Supplementary Note: Sequential mutation of an antibody Fv against an acyl carrier protein

Target, acyl carrier protein from Thermotogota: MTKNEVFGQIKKIIVEKFNLEEEEIKLGSSFVEDLGADSLDLVDLVMALEDEFGIKIEENDTDTLKCIEDVVNFIYEKLGGAADEEDVTEDVDEDSDEKVNADELDE
Starting antibody Fv, VH and VL: VH: EVKLEESGGGLVQPGGSMKLSCVASGFTLDYAAMNWVRQSPEKGLEWVAEILTGTYSGVTYYAESVKGRFTISSDKSKRSVYLQMNNLRAEDTGIYFCSLRTHGVEYWGQGTLVTVSS VL: QAVVTQESALTTSPGETVTLTCRSSTGAAIKINSVNWVQEKPDHLFTGLIGGTSNRAPGVPARFSGSLIGDKAALTITGAQTDDEAIYFCALITASYIVFGGGTKLTVL

Structure prediction before any mutation:
Amino acid sequence: MTKNEVFGQIKKIIVEKFNLEEEEIKLGSSFVEDLGADSLDLVDLVMALEDEFGIKIEENDTDTLKCIEDVVNFIYEKLGGAADEEDVTEDVDEDSDEKVNADELDE
Amino acid sequence: EVKLEESGGGLVQPGGSMKLSCVASGFTLDYAAMNWVRQSPEKGLEWVAEILTGTYSGVTYYAESVKGRFTISSDKSKRSVYLQMNNLRAEDTGIYFCSLRTHGVEYWGQGTLVTVSS
Amino acid sequence: QAVVTQESALTTSPGETVTLTCRSSTGAAIKINSVNWVQEKPDHLFTGLIGGTSNRAPGVPARFSGSLIGDKAALTITGAQTDDEAIYFCALITASYIVFGGGTKLTVL
């Protein structure tokens, strides 16, 4: 999938979860500051992304996903660097170790 | 039927400590936002702390007025949320409610009274 | 942090439509962040009515609705009943904190 195709699928999820119009959604949109996500919205978004793309998002990875572009890039790398699900268990990302900062997720 | 029950309130001197408990029943949520909220005549409703349960358990948030003094925690096996309150002040006096926030629904307990007085 | 402001008191009559409002000192926060509405009855009986600005909680009567009106969140009671006499709080929900309004005392005469 191209980044544009990934972005297109992510837009559908964001439209549904945040009750927005597609035209309101930009790559630079911050979940917290622009879309008003609360703590539960962020968890719900992660779960929806896992289901849509058939991937696993580790708790450690969520602290780096602050805007839509971050998510597009993350999903693109997970899908482009791994042709099937066994490949996504490689070190495509730092899937351990936690730098889960509540402050960074909230932004 | 979702039910939240607070306990552990009482009278405590300034500078003292107290631990509140909230037992939750009647729901099967794998994740929720559990909160402590307090009510006083002077300040009305004031949010105190939040803890996320489930997959991202251990993520916590605190009101500025309680940071460094209060600690929220949970025990999933006991379906319980706790609020450890240290270095208590007169301003901490109030009725403390446990609340559970889910998508589109918010549940509240009956509250437990905390009085900080000499 | 934001300051959330509500009317201190409103009076209505059975069968009337009444609208309670909720605004934030930080401008657009009401449009960006979710607003919840909670009812308090004696003695300290709190019931969640509206979540996510407009989503009525299960079991809450259909006469309660939540919306945005301009730069305010609104709780509308269509066809108020004497049993609706209570204090109503709004809460602004952000990713890291929650702020309650001062509450609106609704009297139904």
């Amino acid at each position: 999938m191209t980044k544009n195709e990934v972005f297109g699928q992510i837009k559908k999820i964001i439209v549904e979860k945040f009750n927005l119009e597609e035209e309101e959604i930009k790559l630079g949109s911050s979940f917290v500051e622009d879309l008003g996500a609360d703590s539960l919205d962020l968890v719900d978004l992660v779960m929806a992304l896992e289901d849509e793309f058939g991937i696993k998002i580790e708790e450690n990875d969520t602290d780096t996903l602050k805007c839509i572009e971050d998510v597009v890039n993350f999903i693109y790398e997970k899908l482009g660097g791994a042709a099937d699900e066994e490949d996504v268990t490689e070190d495509v990302d730092e899937d351990s170790d936690e730098k889960v900062n509540a402050d960074e997720l909230d932004e | 039927e979702v039910k939240l029950e607070e306990s552990g309130g009482g009278l405590v001197q300034p500078g003292g400590s107290m631990k509140l408990s909230c037992v939750a029943s009647g729901f099967t949520l794998d994740y929720a936002a559990m909160n402590w909220v307090r009510q006083s005549p002077e300040k009305g409703l004031e949010w105190v702390a939040e803890i996320l349960t489930g997959t991202y358990s251990g993520v916590t948030y605190y009101a500025e007025s309680v940071k460094g003094r209060f600690t929220i925690s949970s025990d999933k096996s006991k379906r319980s949320v706790y609020l450890q309150m240290n270095n208590l002040r007169a301003e901490d006096t109030g009725i403390y409610f446990c609340s559970l926030r889910t998508h589109g629904v918010e549940y509240w307990g009956q509250g437990t009274l905390v009085t900080v007085s000499s | 942090q934001a300051v959330v402001t509500q009317e201190s008191a409103l009076t209505t009559s059975p069968g009337e439509t009444v609208t309670l409002t909720c605004r934030s000192s930080t401008g657009a926060a009401i449009k960006i962040n979710s607003v919840n509405w909670v009812q308090e009855k004696p003695d300290h009986l709190f019931t969640g009515l509206i979540g996510g600005t407009s989503n009525r909680a299960p079991g809450v009567p259909a006469r309660f609705s939540g919306s945005l009106i301009g730069d305010k969140a609104a709780l509308t009671i269509t066809g108020a009943q004497t049993d609706d006499e209570a204090i109503y709080f709004c809460a602004l929900i952000t990713a890291s904190y929650i702020v309650f309004g001062g509450g609106t005392k609704l009297t139904v005469l």

Every structure and every binding outcome below was computed by modelling the complex and judging its interface; nothing was measured. Residues are numbered sequentially along each chain.

1. The first mutant carried VH Y56R + S57L, both in CDR-H2. In the template, Y56 packed against target V43, V46 and T62, while S57 had no steady contact. Carrying Y56R + S57L, the binder was predicted to bind about as well as the template, which was kept unchanged. R56 formed salt bridges with target E50 and E58 and its side chain hydrogen-bonded to the backbone of I57, but it also lay close to the like-charged K56. L57 packed on V46, E59 and T62. The new ionic contacts may simply have offset the lost tyrosine packing.

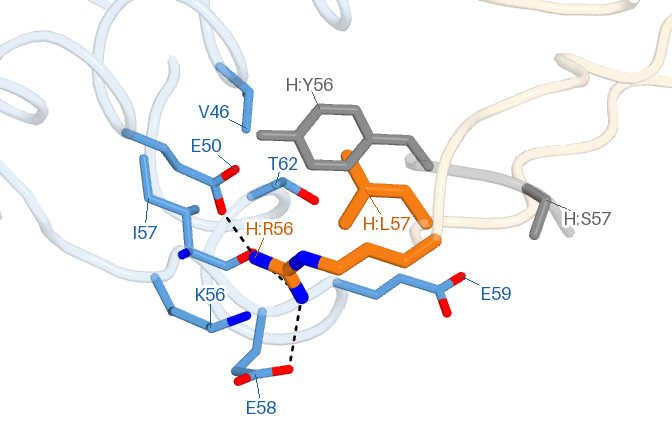
VH Y56R + S57L, with the old binder laid onto the new pose, near target V46, E50, K56, I57, E58, E59 and T62; the old side chains are gray, the new ones orange and the target's residues blue. Each close-up shows one of several predicted models, with close polar atoms joined by dashes; the description keeps to bonds found in a majority of the models.

2. The second mutant carried VH A32G + A33G in CDR-H1. A33 packed on target L40, and A32 made only slight contact with the same leucine. Incorporating A32G + A33G was predicted to reduce affinity severely, and the template stayed as it was. The modelled complex no longer settled into a reliable arrangement, so no new contacts could be read. Glycine has no side chain to offer L40 and makes a loop more flexible, which probably contributed; the two mutations were not separated.

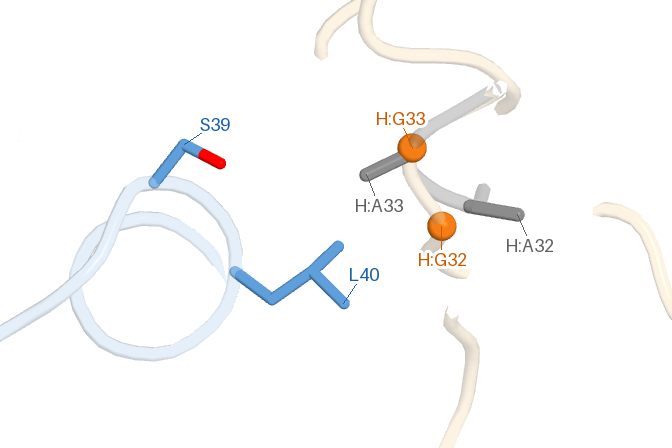
VH A33G + A32G, with the mutant laid onto the earlier design's pose, near target S39 and L40.

3. The third mutant combined VH Y31S (CDR-H1) with VL I32M (CDR-L1). Y31 packed on target L40, V43 and M47 and hydrogen-bonded to D44. I32 lay at the edge of the stretch from V32 to G36, with only light contact. Put simply, Y31S + I32M was predicted to make the binder stick to the target less tightly, and the template was retained. Neither new residue could be placed with confidence. Serine is too small to replace the aromatic packing of Y31, a likely part of the loss, although the effect of I32M could not be told apart.

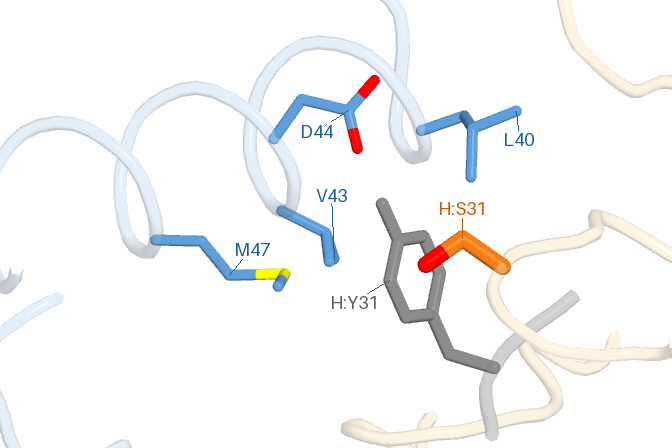
VH Y31S near target L40, V43, D44 and M47.

4. The fourth mutant joined VH S57L (CDR-H2) to VL N33H (CDR-L1). S57 had no steady contact, and N33 only grazed target G36. S57L + N33H was examined, and the predicted call was enhanced binding; both mutations were carried into the template. H33 now packed on V32 and G36, whereas L57 made only a faint contact with E59. VH H103 also gained packing on D41. The larger, aromatic histidine probably filled space that asparagine had left open, but the pair was not tested apart.

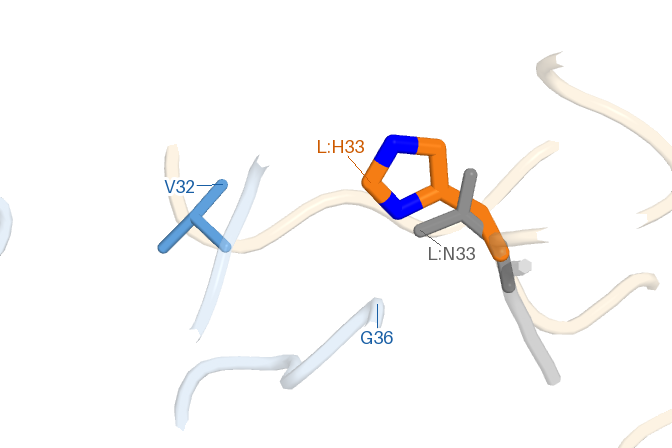
VL N33H near target V32 and G36.

5. The fifth mutant carried VH Y56R + G58D in CDR-H2. In the updated template Y56 made only light contact with target V46, I57 and E59, and G58 had no steady contact. Carrying Y56R + G58D, the binder was predicted to bind much like the template, which did not change. R56 again formed salt bridges with E50 and E58 and a side-chain hydrogen bond to the backbone of I57, close to K56. The backbone of D58 hydrogen-bonded to E59. VH L52 gained packing on L40, and VH T55 on V43. Why these added contacts brought no predicted gain is not clear from the model; repulsion between R56 and K56 may have cost something.

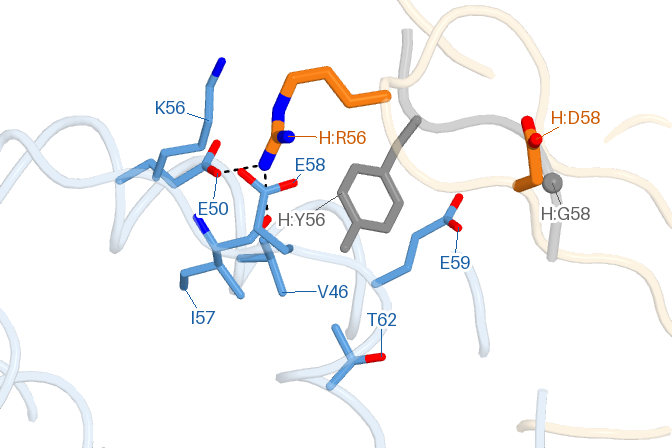
VH Y56R + G58D near target V46, E50, K56, I57, E58, E59 and T62.

6. The sixth mutant repeated VH Y56R + G58D and added VL I32V (CDR-L1) and T94V (CDR-L3). In the template, I32 lightly touched target V32 to G36, and T94 lightly touched A37, D38 and S39. Incorporating all four mutations was predicted to boost affinity, and all four entered the template. R56 kept its earlier contacts and also packed on K56; D58 packed on E59 despite their like charges. V32 and V94 still made only slight contacts. Since the VH pair alone had been neutral, the gain appeared to depend on adding the VL pair, though the contacts do not explain how.

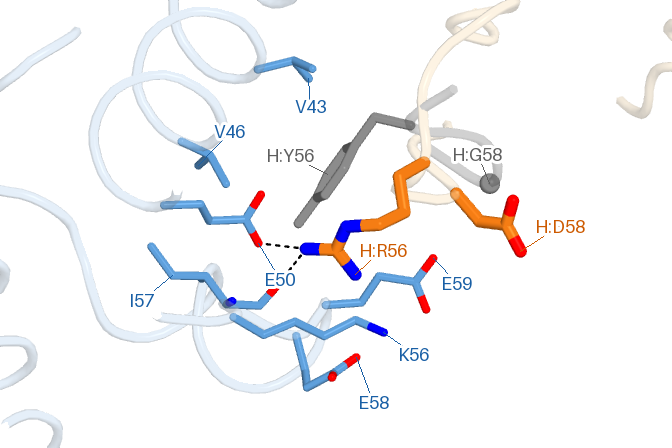
VH Y56R + G58D near target V43, V46, E50, K56, I57, E58 and E59.

7. The seventh mutant carried VH Y31F (CDR-H1), L52G (CDR-H2) and R101G (CDR-H3) with VL V32S (CDR-L1). Y31 packed on target M47; L52 packed on S39, L40 and V43; R101 formed a salt bridge with D38 and a hydrogen bond to S39; V32 made slight contacts with V32 to G36 of the target. Put simply, this combination was predicted to make the binder stick far less tightly, and the template was kept. No dependable pose remained. Removing both the leucine's bulk and the arginine's charge was probably damaging, but the four mutations could not be ranked.

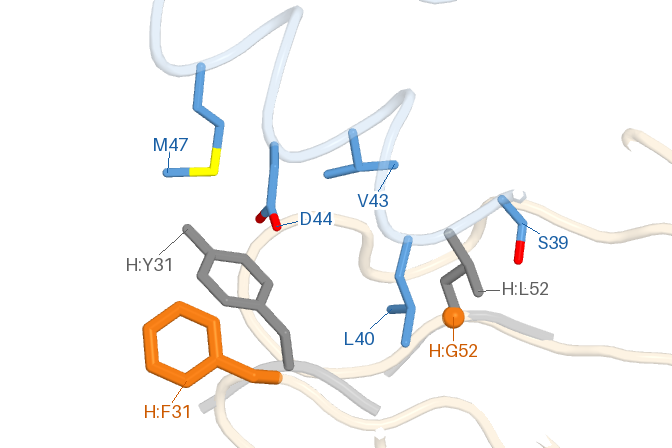
VH Y31F + L52G, with the mutant laid onto the earlier design's pose, near target S39, L40, V43, D44 and M47.

8. The eighth mutant carried VH L57H (CDR-H2) + R101H (CDR-H3). L57 packed on target V46 and E59, while R101 held its salt bridge with D38 and hydrogen bond to S39. L57H + R101H was examined, and the predicted call was strongly reduced binding; the template was unchanged. The binder again lacked a reliable placement. Histidine is shorter than arginine and mostly uncharged at neutral pH, so it was probably a weaker partner for D38, though L57H may have contributed.

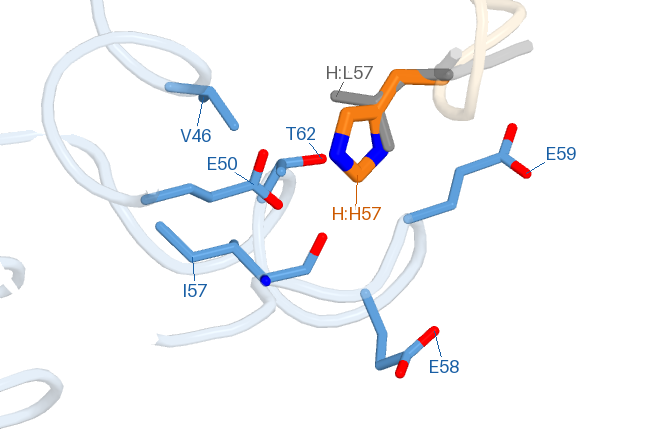
VH L57H near target V46, E50, I57, E58, E59 and T62.

9. The ninth mutant joined VH T53V (CDR-H2) to VL S96E (CDR-L3). Neither T53 nor S96 had a steady target contact. Carrying T53V + S96E, the binder was predicted to bind better than the template, and both mutations were carried forward. E96 formed a salt bridge with target K66, while V53 still touched nothing steadily. VH Y31 gained packing on L40, and VH L52 lost it. The new pairing of opposite charges is the likeliest source of the gain, although T53V was not tested alone.

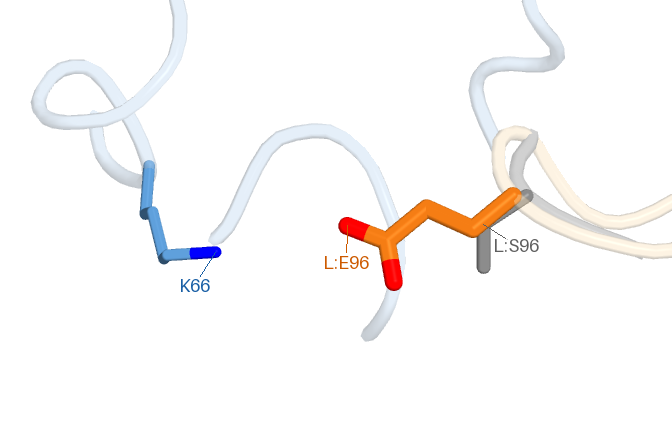
VL S96E near target K66.

10. The tenth mutant carried VH L57V + D58Y (CDR-H2) and R101Y (CDR-H3) with VL H33F (CDR-L1). L57 packed on target V46, E58 and E59; D58 packed on E59 and hydrogen-bonded to it through its backbone; R101 engaged D38 and S39; H33 packed on V32 and G36. Incorporating these four mutations was predicted to reduce affinity greatly, and the template was retained. V57 kept only E59, Y58 made slight contact there, and F33 preserved the histidine's packing. Y101 packed on L40 but lost the salt bridge, and VH H103 lost its packing on L40 and hydrogen bond to D44. An uncharged tyrosine cannot replace arginine's ionic pairing with D38, one probable cause among several.

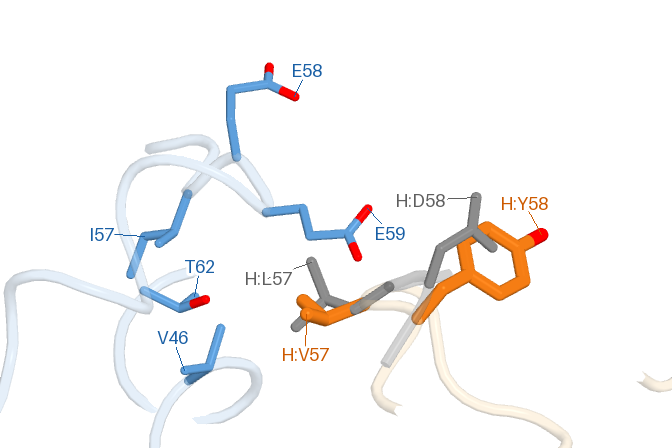
VH L57V + D58Y near target V46, I57, E58, E59 and T62.

11. The eleventh mutant combined VH T55N (CDR-H2) with VL I93L (CDR-L3). T55 packed on target V43, and I93 on D38. Put simply, T55N + I93L was predicted to make the binder stick less tightly, and the template stayed in place. N55 only brushed M47, and L93 only brushed D38, while VL A95 gained packing on L42. Asparagine's polar amide probably suited hydrophobic V43 less well than threonine's methyl group, but the share due to I93L is unknown.

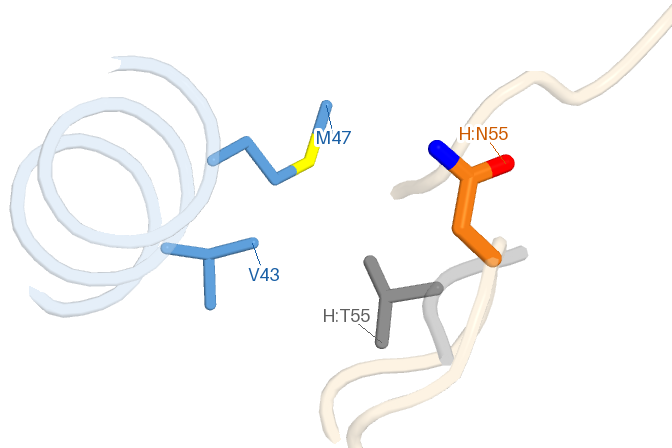
VH T55N near target V43 and M47.

12. The twelfth mutant carried VH L52W (CDR-H2) + R101Y (CDR-H3). L52 packed on target S39 and V43, and R101 paired with D38 and hydrogen-bonded to S39. L52W + R101Y was examined, and the predicted call was a large loss of binding; the template was not altered. No trustworthy pose emerged. Tryptophan may have been too bulky for the leucine's place, and the positive charge facing D38 was gone as well; the two effects remained entangled.

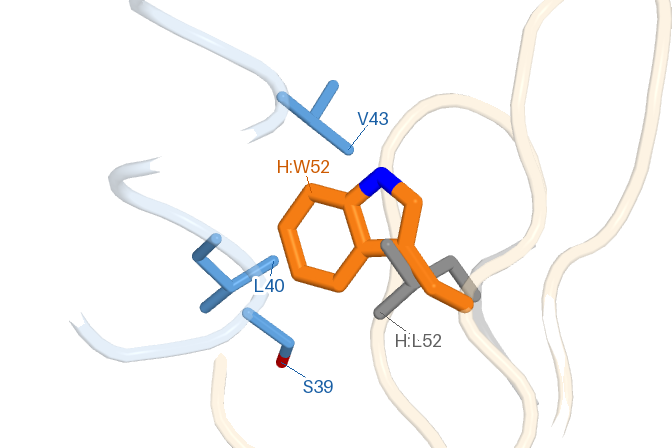
VH L52W, with the mutant laid onto the earlier design's pose, near target S39, L40 and V43.

13. The thirteenth mutant carried VH R56G (CDR-H2) + R101K (CDR-H3). R56 made salt bridges with target E50 and E58, packed on K56 and hydrogen-bonded to the backbone of I57; R101 engaged D38 and S39. Carrying R56G + R101K, the binder was predicted to bind worse than the template, which was kept. G56 had no steady contact, K101 only skimmed L40, and VH L57 lost its packing on V46. The loss of ionic contacts at both positions probably mattered: lysine kept the positive charge but did not recover the pairing with D38.

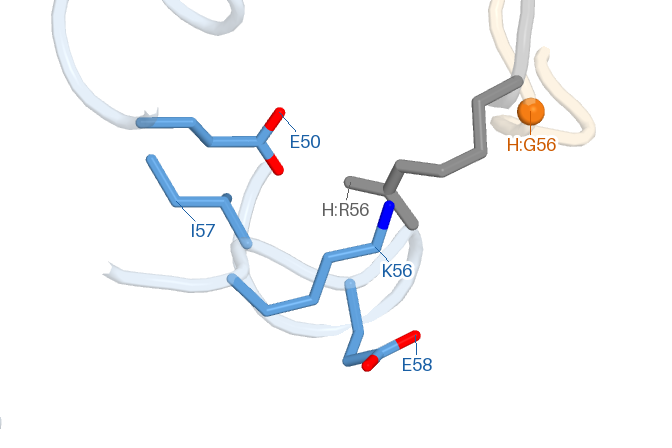
VH R56G near target E50, K56, I57 and E58.

14. The fourteenth mutant carried VH R56L (CDR-H2) + H103W (CDR-H3). R56 held the contacts described above, and H103 packed on target L40 and D41 and hydrogen-bonded to D44. Incorporating R56L + H103W was predicted to reduce affinity, and the template did not change. L56 touched K56 and E59 only lightly. W103 packed on L40 and D44 and hydrogen-bonded to D41, so that position stayed engaged. Uncharged leucine could not pair with E50 and E58, which probably explains at least part of the loss.

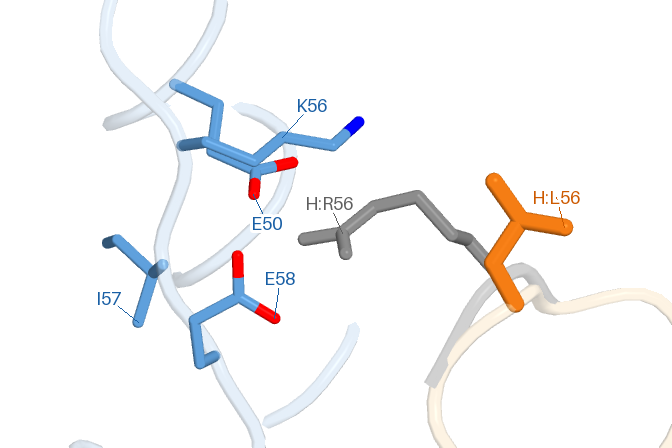
VH R56L near target E50, K56, I57 and E58.

15. The fifteenth mutant carried VL I93F + A95E in CDR-L3. I93 packed on target D38, and A95 on V32 and D38. Put simply, I93F + A95E was predicted to make the binder stick less tightly, and the template was again retained. F93 barely met D38, E95 packed on V32 and L42, and VH Y61 gained packing on S39. A charged glutamate is a poor match for hydrophobic V32 and L42, a plausible but unisolated cause.

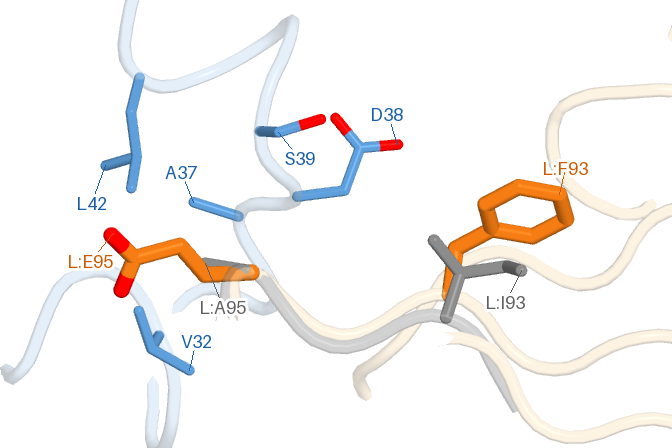
VL A95E + I93F near target V32, A37, D38, S39 and L42.

The best design was therefore the template from the ninth trial, carrying VH T53V + Y56R + S57L + G58D and VL I32V + N33H + T94V + S96E. It was predicted to bind far better than the starting Fv.

Final design, VH and VL: VH: EVKLEESGGGLVQPGGSMKLSCVASGFTLDYAAMNWVRQSPEKGLEWVAEILVGTRLDVTYYAESVKGRFTISSDKSKRSVYLQMNNLRAEDTGIYFCSLRTHGVEYWGQGTLVTVSS VL: QAVVTQESALTTSPGETVTLTCRSSTGAAIKVHSVNWVQEKPDHLFTGLIGGTSNRAPGVPARFSGSLIGDKAALTITGAQTDDEAIYFCALIVAEYIVFGGGTKLTVL

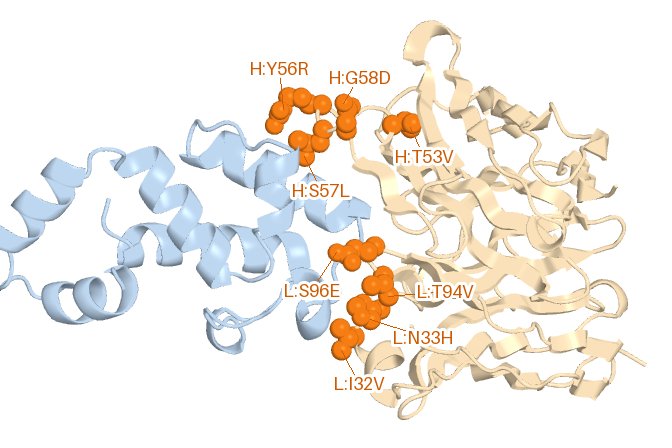
The whole final complex, with the target pale blue, the binder pale orange and the side chains that differ from the start shown as orange spheres.

Taken together, the predictions favored a binder that matched this target's mix of acidic and hydrophobic residues. At VH 101 they favored arginine, facing D38 and S39; glycine, histidine, tyrosine and lysine all appeared in weaker mutants, always beside other mutations. At VH 56, arginine suited E50 and E58 despite nearby K56, but it was no clear improvement on the original tyrosine; glycine and leucine came with losses. Around L40, V43 and M47, the predictions favored tyrosine at VH 31, alanine at VH 33, leucine at VH 52 and threonine at VH 55, and advised against stripping these positions to glycine or serine or forcing in tryptophan at 52. Leucine at VH 57 suited V46, and histidine at VH 103 served L40, D41 and D44. On VL, an aromatic residue at 33 covered V32 and G36, small or branched hydrophobic residues suited 93 and 95, and glutamate at 96 reached K66. An acid appeared useful beside that lysine but doubtful at VL 95. Because every mutant carried at least two mutations, these preferences remain provisional until each is tested alone.